# A minibinder against a Bacillota zinc-ribbon domain-containing protein

A phenylalanine near the target's N-terminus lay against both helices of the starting minibinder. The target was a zinc-ribbon domain-containing protein from Bacillota, possibly just one domain of it. All structures and effects on binding here are a prediction model's presumably sensible guesses, and none was measured.

Target sequence: MGSFFKKLQETAKSTADTLGAKSAELVSAGKLKVEKMQLESKVKEKKTDLGGLVYLAYLSGQEPDTDKVTALCEEIKELEAQISSLDKKMNEETAEGKDTVQEAVAACKQCGQALTSGAKFCPGCGTQV

Starting binder, 63 residues: SSKEEKKEALAKLAYEANKELEKKVKEKMKQNGGKALTKEQLDKIYDEVDEAADKIMDEILNS

A model of the two together, with the target as the first chain:
């Protein structure tokens, strides 16, 4: 159980402080990114299994088992749908500042960090400036 | 002011904590043959990063 991440989340809610709110969004984005990494690894594993199934059939002079191929493809499709959902969720979190304003803003709306002229994204929070 | 400096330091810490989390997860997955980590492995990494970040946060807030 994390005290740092929890403290940031609670501070953001209680004070309406942009620092706390931005830090909570960063924690959320980091967890989503790790979750995506886990799903991408599972997709790769399933694709490897699929390739192995097809290659073994080739070596045996046989066609791959169609039911097994279909099952693996459906599992991959489901995992990729979950990845797409996470990407959409992560874009929503960064787009909160983006949807509101695409104008050049000198300060990050979410974290209050001063940005140099011509800044594109806040690298610490991922919010578009 | 000191308030703005603390605010900036905490935002940087949150960013660095996330980068460290990603790094530790990537390294552990590499040791695991690229396979996804178990919940227990992920929780351990989360706790390690959280503990280190909490210590730094206390130093920033008490300075």
């Amino acid at each position: 159980m994390g005290s740092f991440f929890k403290k940031l989340q609670e501070t953001a809610k209680s004070t309406a402080d942009t620092l706390g709110a931005k830090s909570a969004e960063l924690v959320s984005a980091g967890k989503l990114k790790v979750e995506k990494m886990q799903l991408e690894s599972k997709v790769k594993e399933k694709k490897t299994d699929l390739g192995g199934l097809v290659y073994l059939a080739y070596l045996s002079g046989q066609e791959p088992d169609t039911d097994k191929v279909t099952a693996l493809c459906e599992e991959i499709k489901e995992l990729e749908a979950q990845i797409s959902s996470l990407d959409k969720k992560m874009n929503e979190e960064t787009a909160e500042g983006k949807d509101t304003v695409q104008e050049a803003v000198a300060a990050c709306k979410q974290c209050g960090q001063a940005l140099t002229s011509g800044a594109k994204f806040c690298p610490g929070c991922g919010t578009q400036v | 002011s000191s308030k703005e400096e603390k605010k900036e330091a905490l935002a940087k810490l949150a960013y660095e904590a996330n980068k460290e989390l990603e790094k530790k997860v990537k390294e552990k997955m590499k040791q695991n043959g690229g396979k996804a980590l178990t919940k227990e492995q992920l929780d351990k990494i989360y706790d390690e990063v959280d503990e280190a970040a909490d210590k730094i946060m206390d130093e920033i807030l008490n300075s």

That phenylalanine was target Phe4. The binder's first helix also followed the target from Leu19 to Met37, its loop met target Gln38 to Glu45, and its second helix returned to the target's N-terminus. Each trial was made from the working design, the best so far, and compared with it.

## The second helix and the loop

Trial 1, D47N, left predicted binding about the same and was not kept. Binder Asp47 had only grazed target Met1, and the neutral asparagine found no steady partner, so the charge here seemed to matter little.

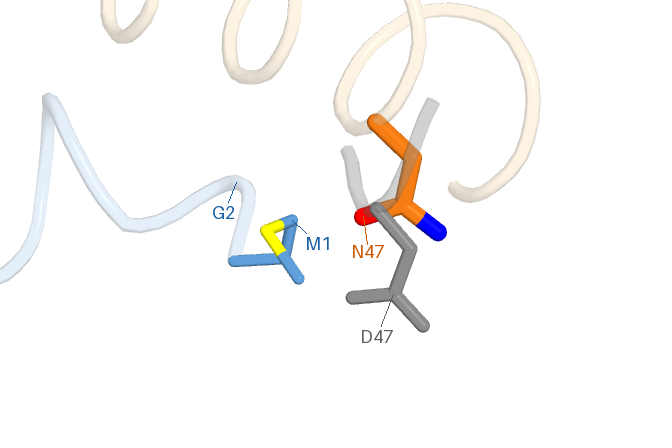
D47N near target Met1 and Gly2, with the old side chain gray, the new one orange and target residues blue. In every panel, a dashed line is a polar contact in that particular model; the text goes by what most predictions agree on, which may be fewer bonds.

Trial 2, L42S, made the design less likely to bind, by the model. Binder Leu42 had rested against target Gln38, which the small, polar serine hardly reached. Lost nonpolar packing was a plausible cause, and the leucine stayed.

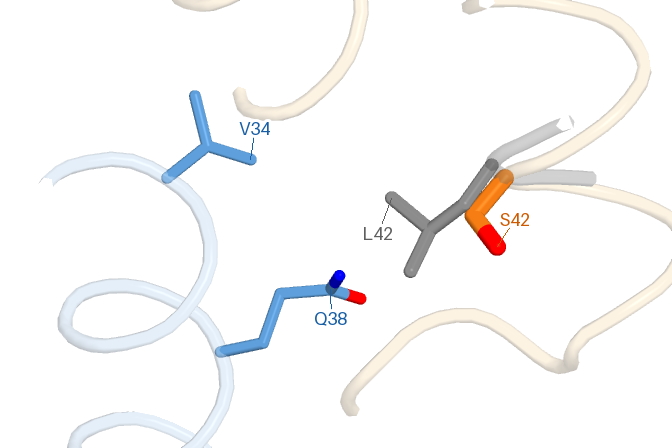
L42S beside target Val34 and Gln38.

In trial 3, A36K was predicted to diminish binding greatly and was dropped. Binder Ala36 had nestled against target Gln38 and Lys42, its backbone hydrogen-bonded to target Ser41. The variant could not be placed reliably. A long, positive side chain may have crowded the loop or been repelled by target Lys42.

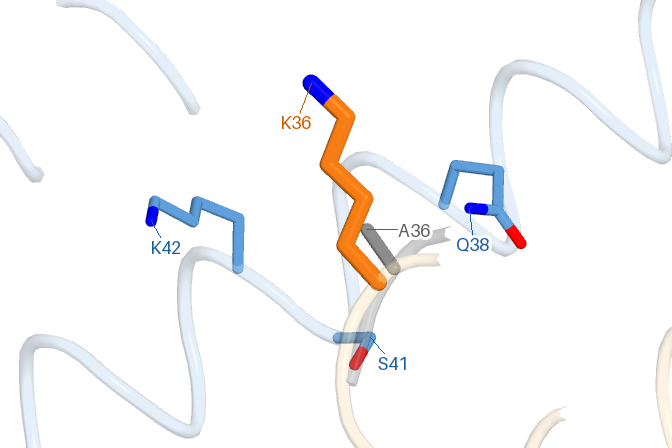
A36K with target Gln38, Ser41 and Lys42.

Trial 4 introduced A53H, which was predicted to boost binding. Like the alanine, the histidine lay against target Phe4, but its ring probably offered the aromatic side chain more surface. Binder Ala17 now reached that phenylalanine too, and binder Met57 met target Leu8. A53H entered the working design.

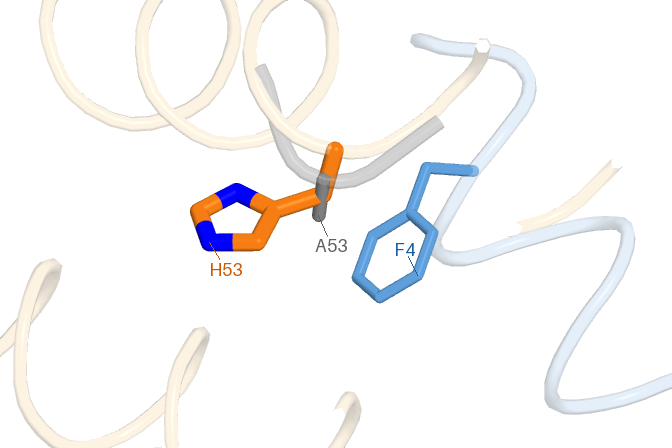
A53H next to target Phe4.

## Nonpolar side chains along the helices

Trial 5 paired L13Y with V49L, and the model judged binding less likely. Binder Leu13 had touched target Phe4, and binder Val49 target Phe5; neither replacement held a steady contact. Binder Asp50 also lost its hydrogen bond to the backbone of target Ser3. The larger side chains may have fitted poorly around the rings, though neither could be blamed alone. Both were discarded.

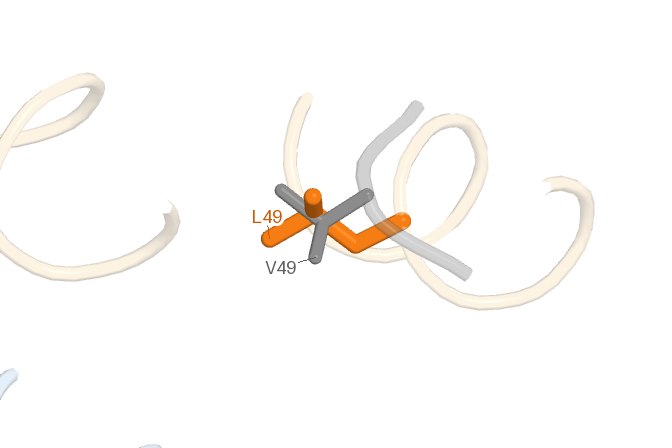
V49L, with the old binder laid onto the new pose and no target residue near enough to draw.

L21W, in trial 6, diminished predicted binding and was set aside. The tryptophan kept the leucine's contact with target Val34 and added target Lys31, while the backbone of binder Ala36 gained a hydrogen bond to target Glu45. These gains did not explain the decline.

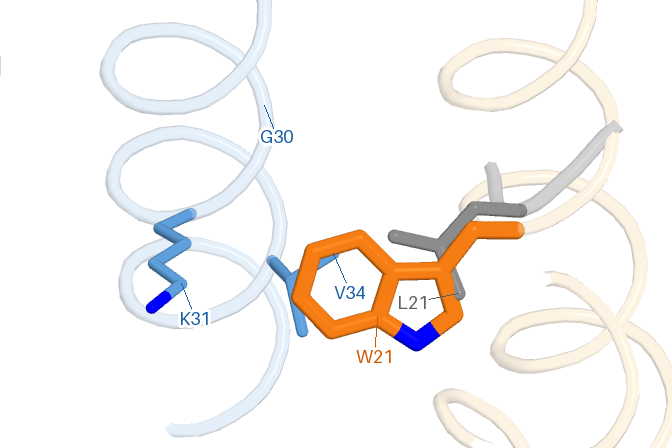
L21W with target Gly30, Lys31 and Val34.

With M29T in trial 7, the design was less likely to bind, by the model. Binder Met29 had brushed target Met37, Gln38 and Ser41, and threonine still brushed the latter two. Binder Ala36, however, lost its packing on target Gln38 and its hydrogen bond to target Ser41. Threonine, which is β-branched and less suited to helices, may have disturbed the nearby loop. Methionine was retained.

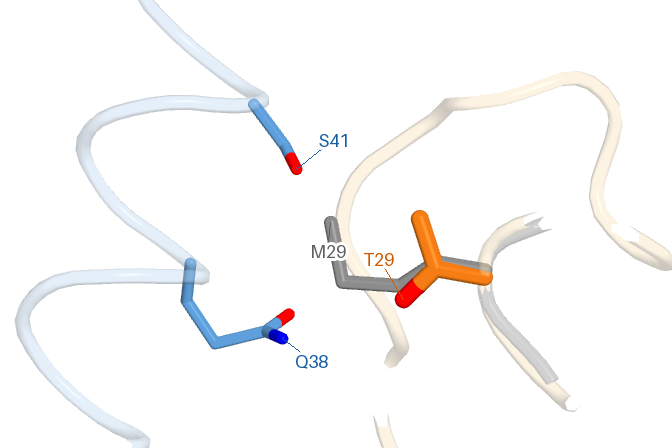
M29T near target Gln38 and Ser41, with the old binder laid onto the new pose.

## Around the target's N-terminus

Trial 8 combined L37Q and D50S and was predicted to diminish binding sharply. Binder Leu37 had held target Gln38 through packing and a backbone hydrogen bond. Binder Asp50 had hydrogen-bonded to the backbone of target Ser3, Phe4 and Phe5, as carboxylates often do where a helix begins with exposed NH groups. The variant had no dependable pose, and either replacement could have been responsible. Neither was kept.

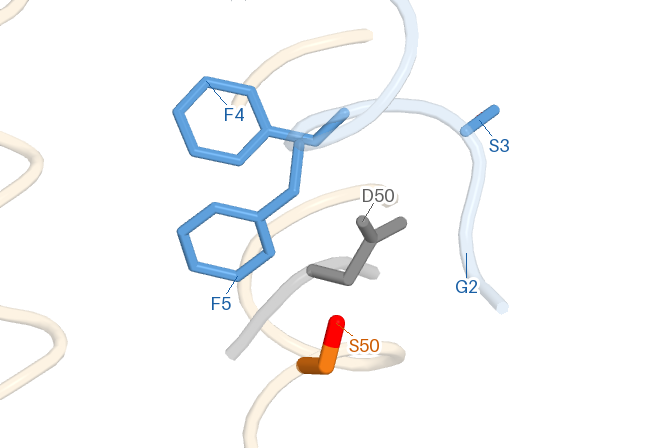
D50S with target Gly2, Ser3, Phe4 and Phe5, the variant laid onto the earlier design's pose.

In trial 9, Y46K with D50L left the design far less likely to bind, by the model, and was rejected. Binder Tyr46 had leaned on target Phe5, whereas the lysine had no lasting contact. The pose shifted, leaving binder Leu50 skimming target Val27 and Lys31, and binder Leu13, Ala17 and Val49 came away from the target's phenylalanines. Leucine's inability to cap a helix offered one explanation, although the lost tyrosine may have contributed.

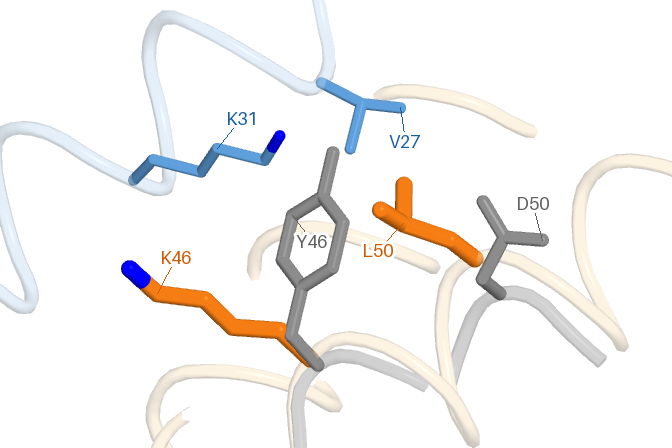
D50L and Y46K with target Val27 and Lys31, the old binder laid onto the new pose.

## The first helix

Y15K, in trial 10, made binding more likely, by the model. Binder Tyr15 had lacked a steady partner, but the lysine settled against target Leu26. Its flexible hydrocarbon stem could presumably cover the leucine while its charge stayed in water. Y15K joined A53H in the working design.

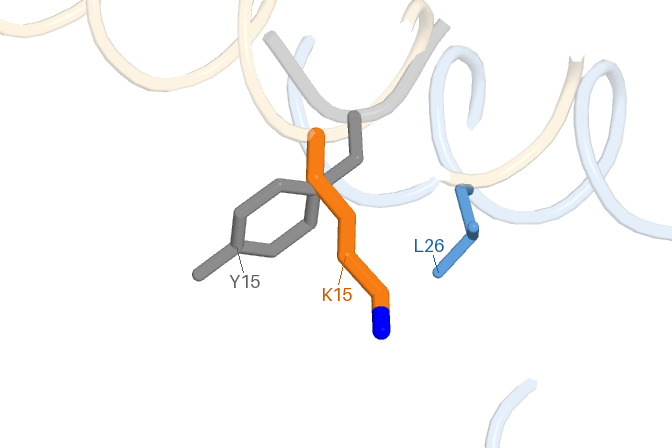
Y15K beside target Leu26.

Trial 11 brought K7F and L21T, together predicted to boost binding. Binder Lys7 had touched target Leu19 and hydrogen-bonded to the backbone of target Asp17. The phenylalanine gave up that bond and covered target Leu19 and Gly20, where the absence of a glycine side chain may leave room for a ring. Binder Glu4 took over from binder Leu10 against target Leu19, while binder Thr21 kept only a trace of the leucine's contact with target Val34. Neither replacement was tested alone, and both were carried forward.

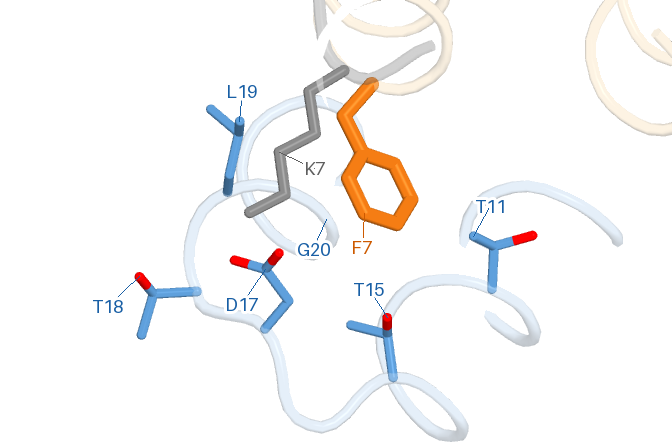
K7F with target Thr11, Thr15, Asp17, Thr18, Leu19 and Gly20.

## Helix ends and central contacts

Trial 12, L61K, was predicted to diminish binding severely and was not adopted. Binder Leu61 had lain along target Lys7, while the new lysine merely grazed target Thr11. Binder Asp54 also lost its packing on target Gly2 and Ser3. Exchanging a nonpolar neighbour for a like charge near target Lys7 probably disfavored the fit.

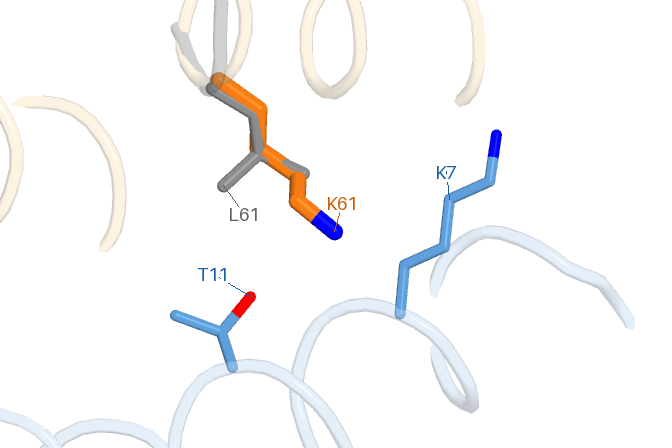
L61K near target Lys7 and Thr11.

D50V alone, in trial 13, made the design much less likely to bind, by the model. Valine still touched target Phe4, but the hydrogen bonds to the target's backbone disappeared, and contacts along the binder's first helix rearranged. This isolated position 50 and supported the helix-capping interpretation, which also fitted the serine and leucine variants. Aspartate stayed.

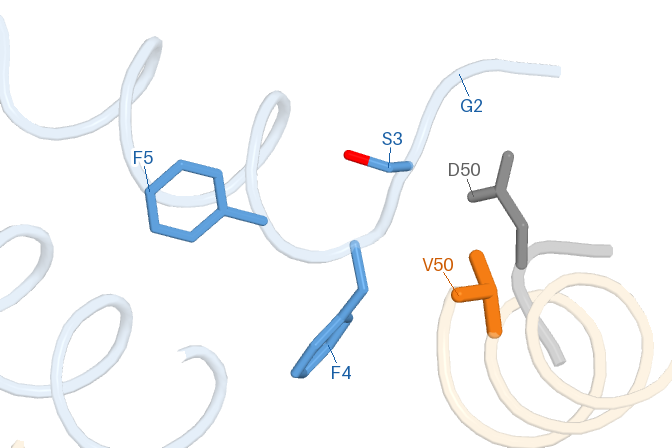
D50V with target Gly2, Ser3, Phe4 and Phe5.

Trial 14 joined E4F to L42F, and predicted binding fell steeply. At binder position 4, the ring lost glutamate's contact with target Leu19 and scarcely reached target Lys22. Binder Phe42 met target Lys31 and Val34 instead of Gln38, and binder Lys15 left target Leu26. Added bulk at either site may have displaced the helices, and both replacements were dropped.

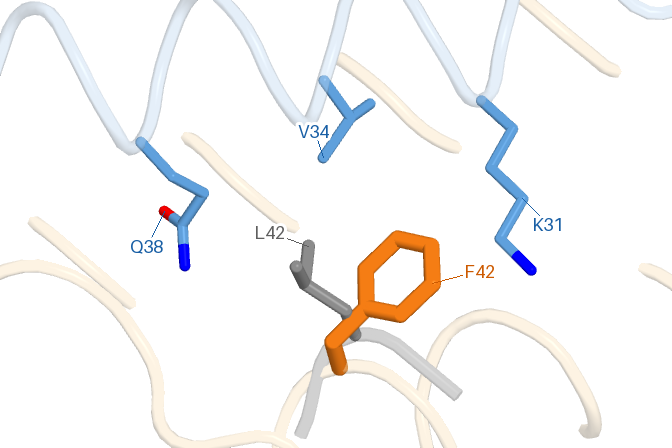
L42F among target Lys31, Val34 and Gln38.

After K19Y in trial 15, the design was about as likely to bind as before, by the model. Neither side chain engaged the target steadily, which probably explained the indifference. The working design kept its lysine.

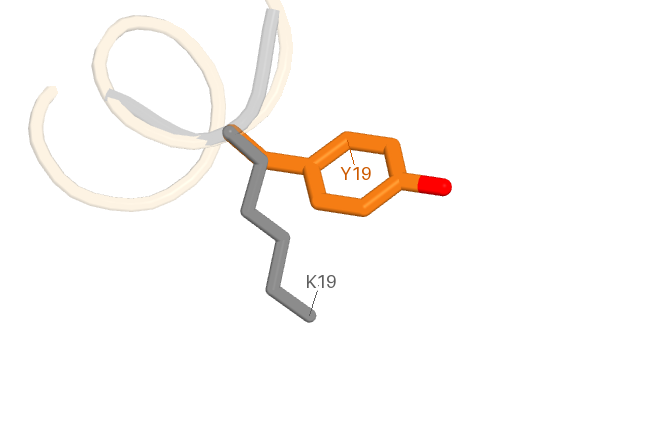
K19Y, with no target residue close enough to draw.

Trial 16, M29T with Y46W, was predicted to diminish binding and was not retained. Tryptophan preserved the tyrosine's contacts with target Phe5 and Lys31 and added target Val34. Binder Thr29 again only brushed target Gln38 and Ser41, and the loop lost packing and a hydrogen bond to them. This resembled trial 7, but the tryptophan's own effect remained unresolved.

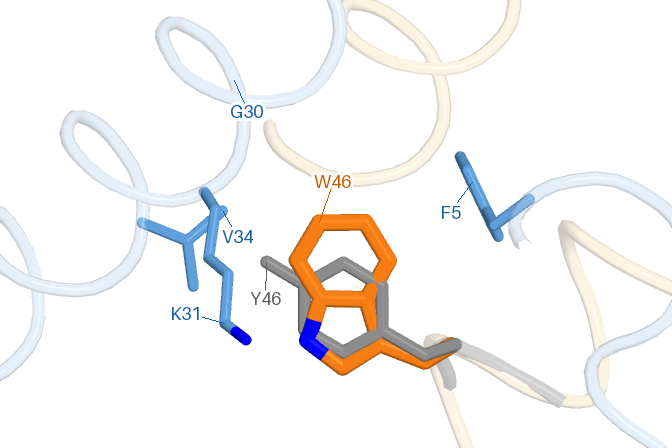
Y46W with target Phe5, Gly30, Lys31 and Val34.

## The whole interface

The best design came from trial 11 and carried K7F, Y15K, L21T and A53H. By the model, it was far more likely to bind than the starting design, and its interface was predicted with confidence.

Final binder: SSKEEKFEALAKLAKEANKETEKKVKEKMKQNGGKALTKEQLDKIYDEVDEAHDKIMDEILNS

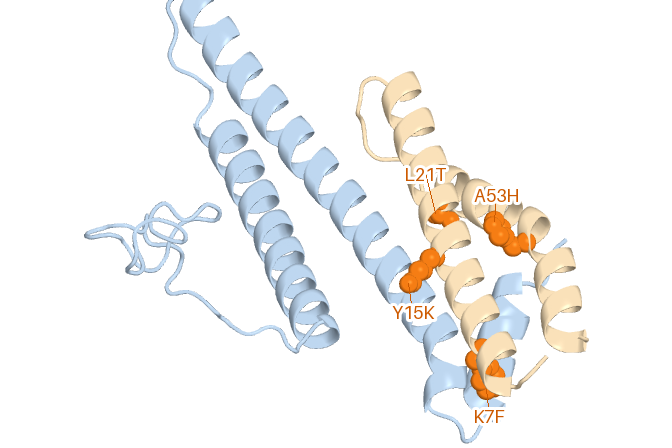
The final complex, with the target pale blue, the binder pale orange and side chains that differ from the start as orange spheres.

At the target's N-terminus, the predictions favored binder Asp50 against the backbone of target Ser3 to Phe5. Around it, binder Leu13 and His53 covered target Phe4, and binder Tyr46 and Val49 met target Phe5. Target Lys7 was best paired with nonpolar binder Leu61, alongside salt bridges from binder Asp54 and Asp58.

Further along, they favored binder Lys15 on target Leu26 and, as a pair, binder Phe7 over target Leu19 and Gly20 with binder Thr21. Near target Gln38 and Ser41, the preferred binder residues were a small Ala36, a flexible Met29 and an aliphatic Leu42. Binder positions 19 and 47 tolerated the replacements tried.

In the binder, the predictions argued against losing the carboxylate at 50, placing lysine at 36 or 61, or using serine at 42 or threonine at 29. They also disfavored added bulk at 21, at 13 and 49 together, and at 4 and 42 together.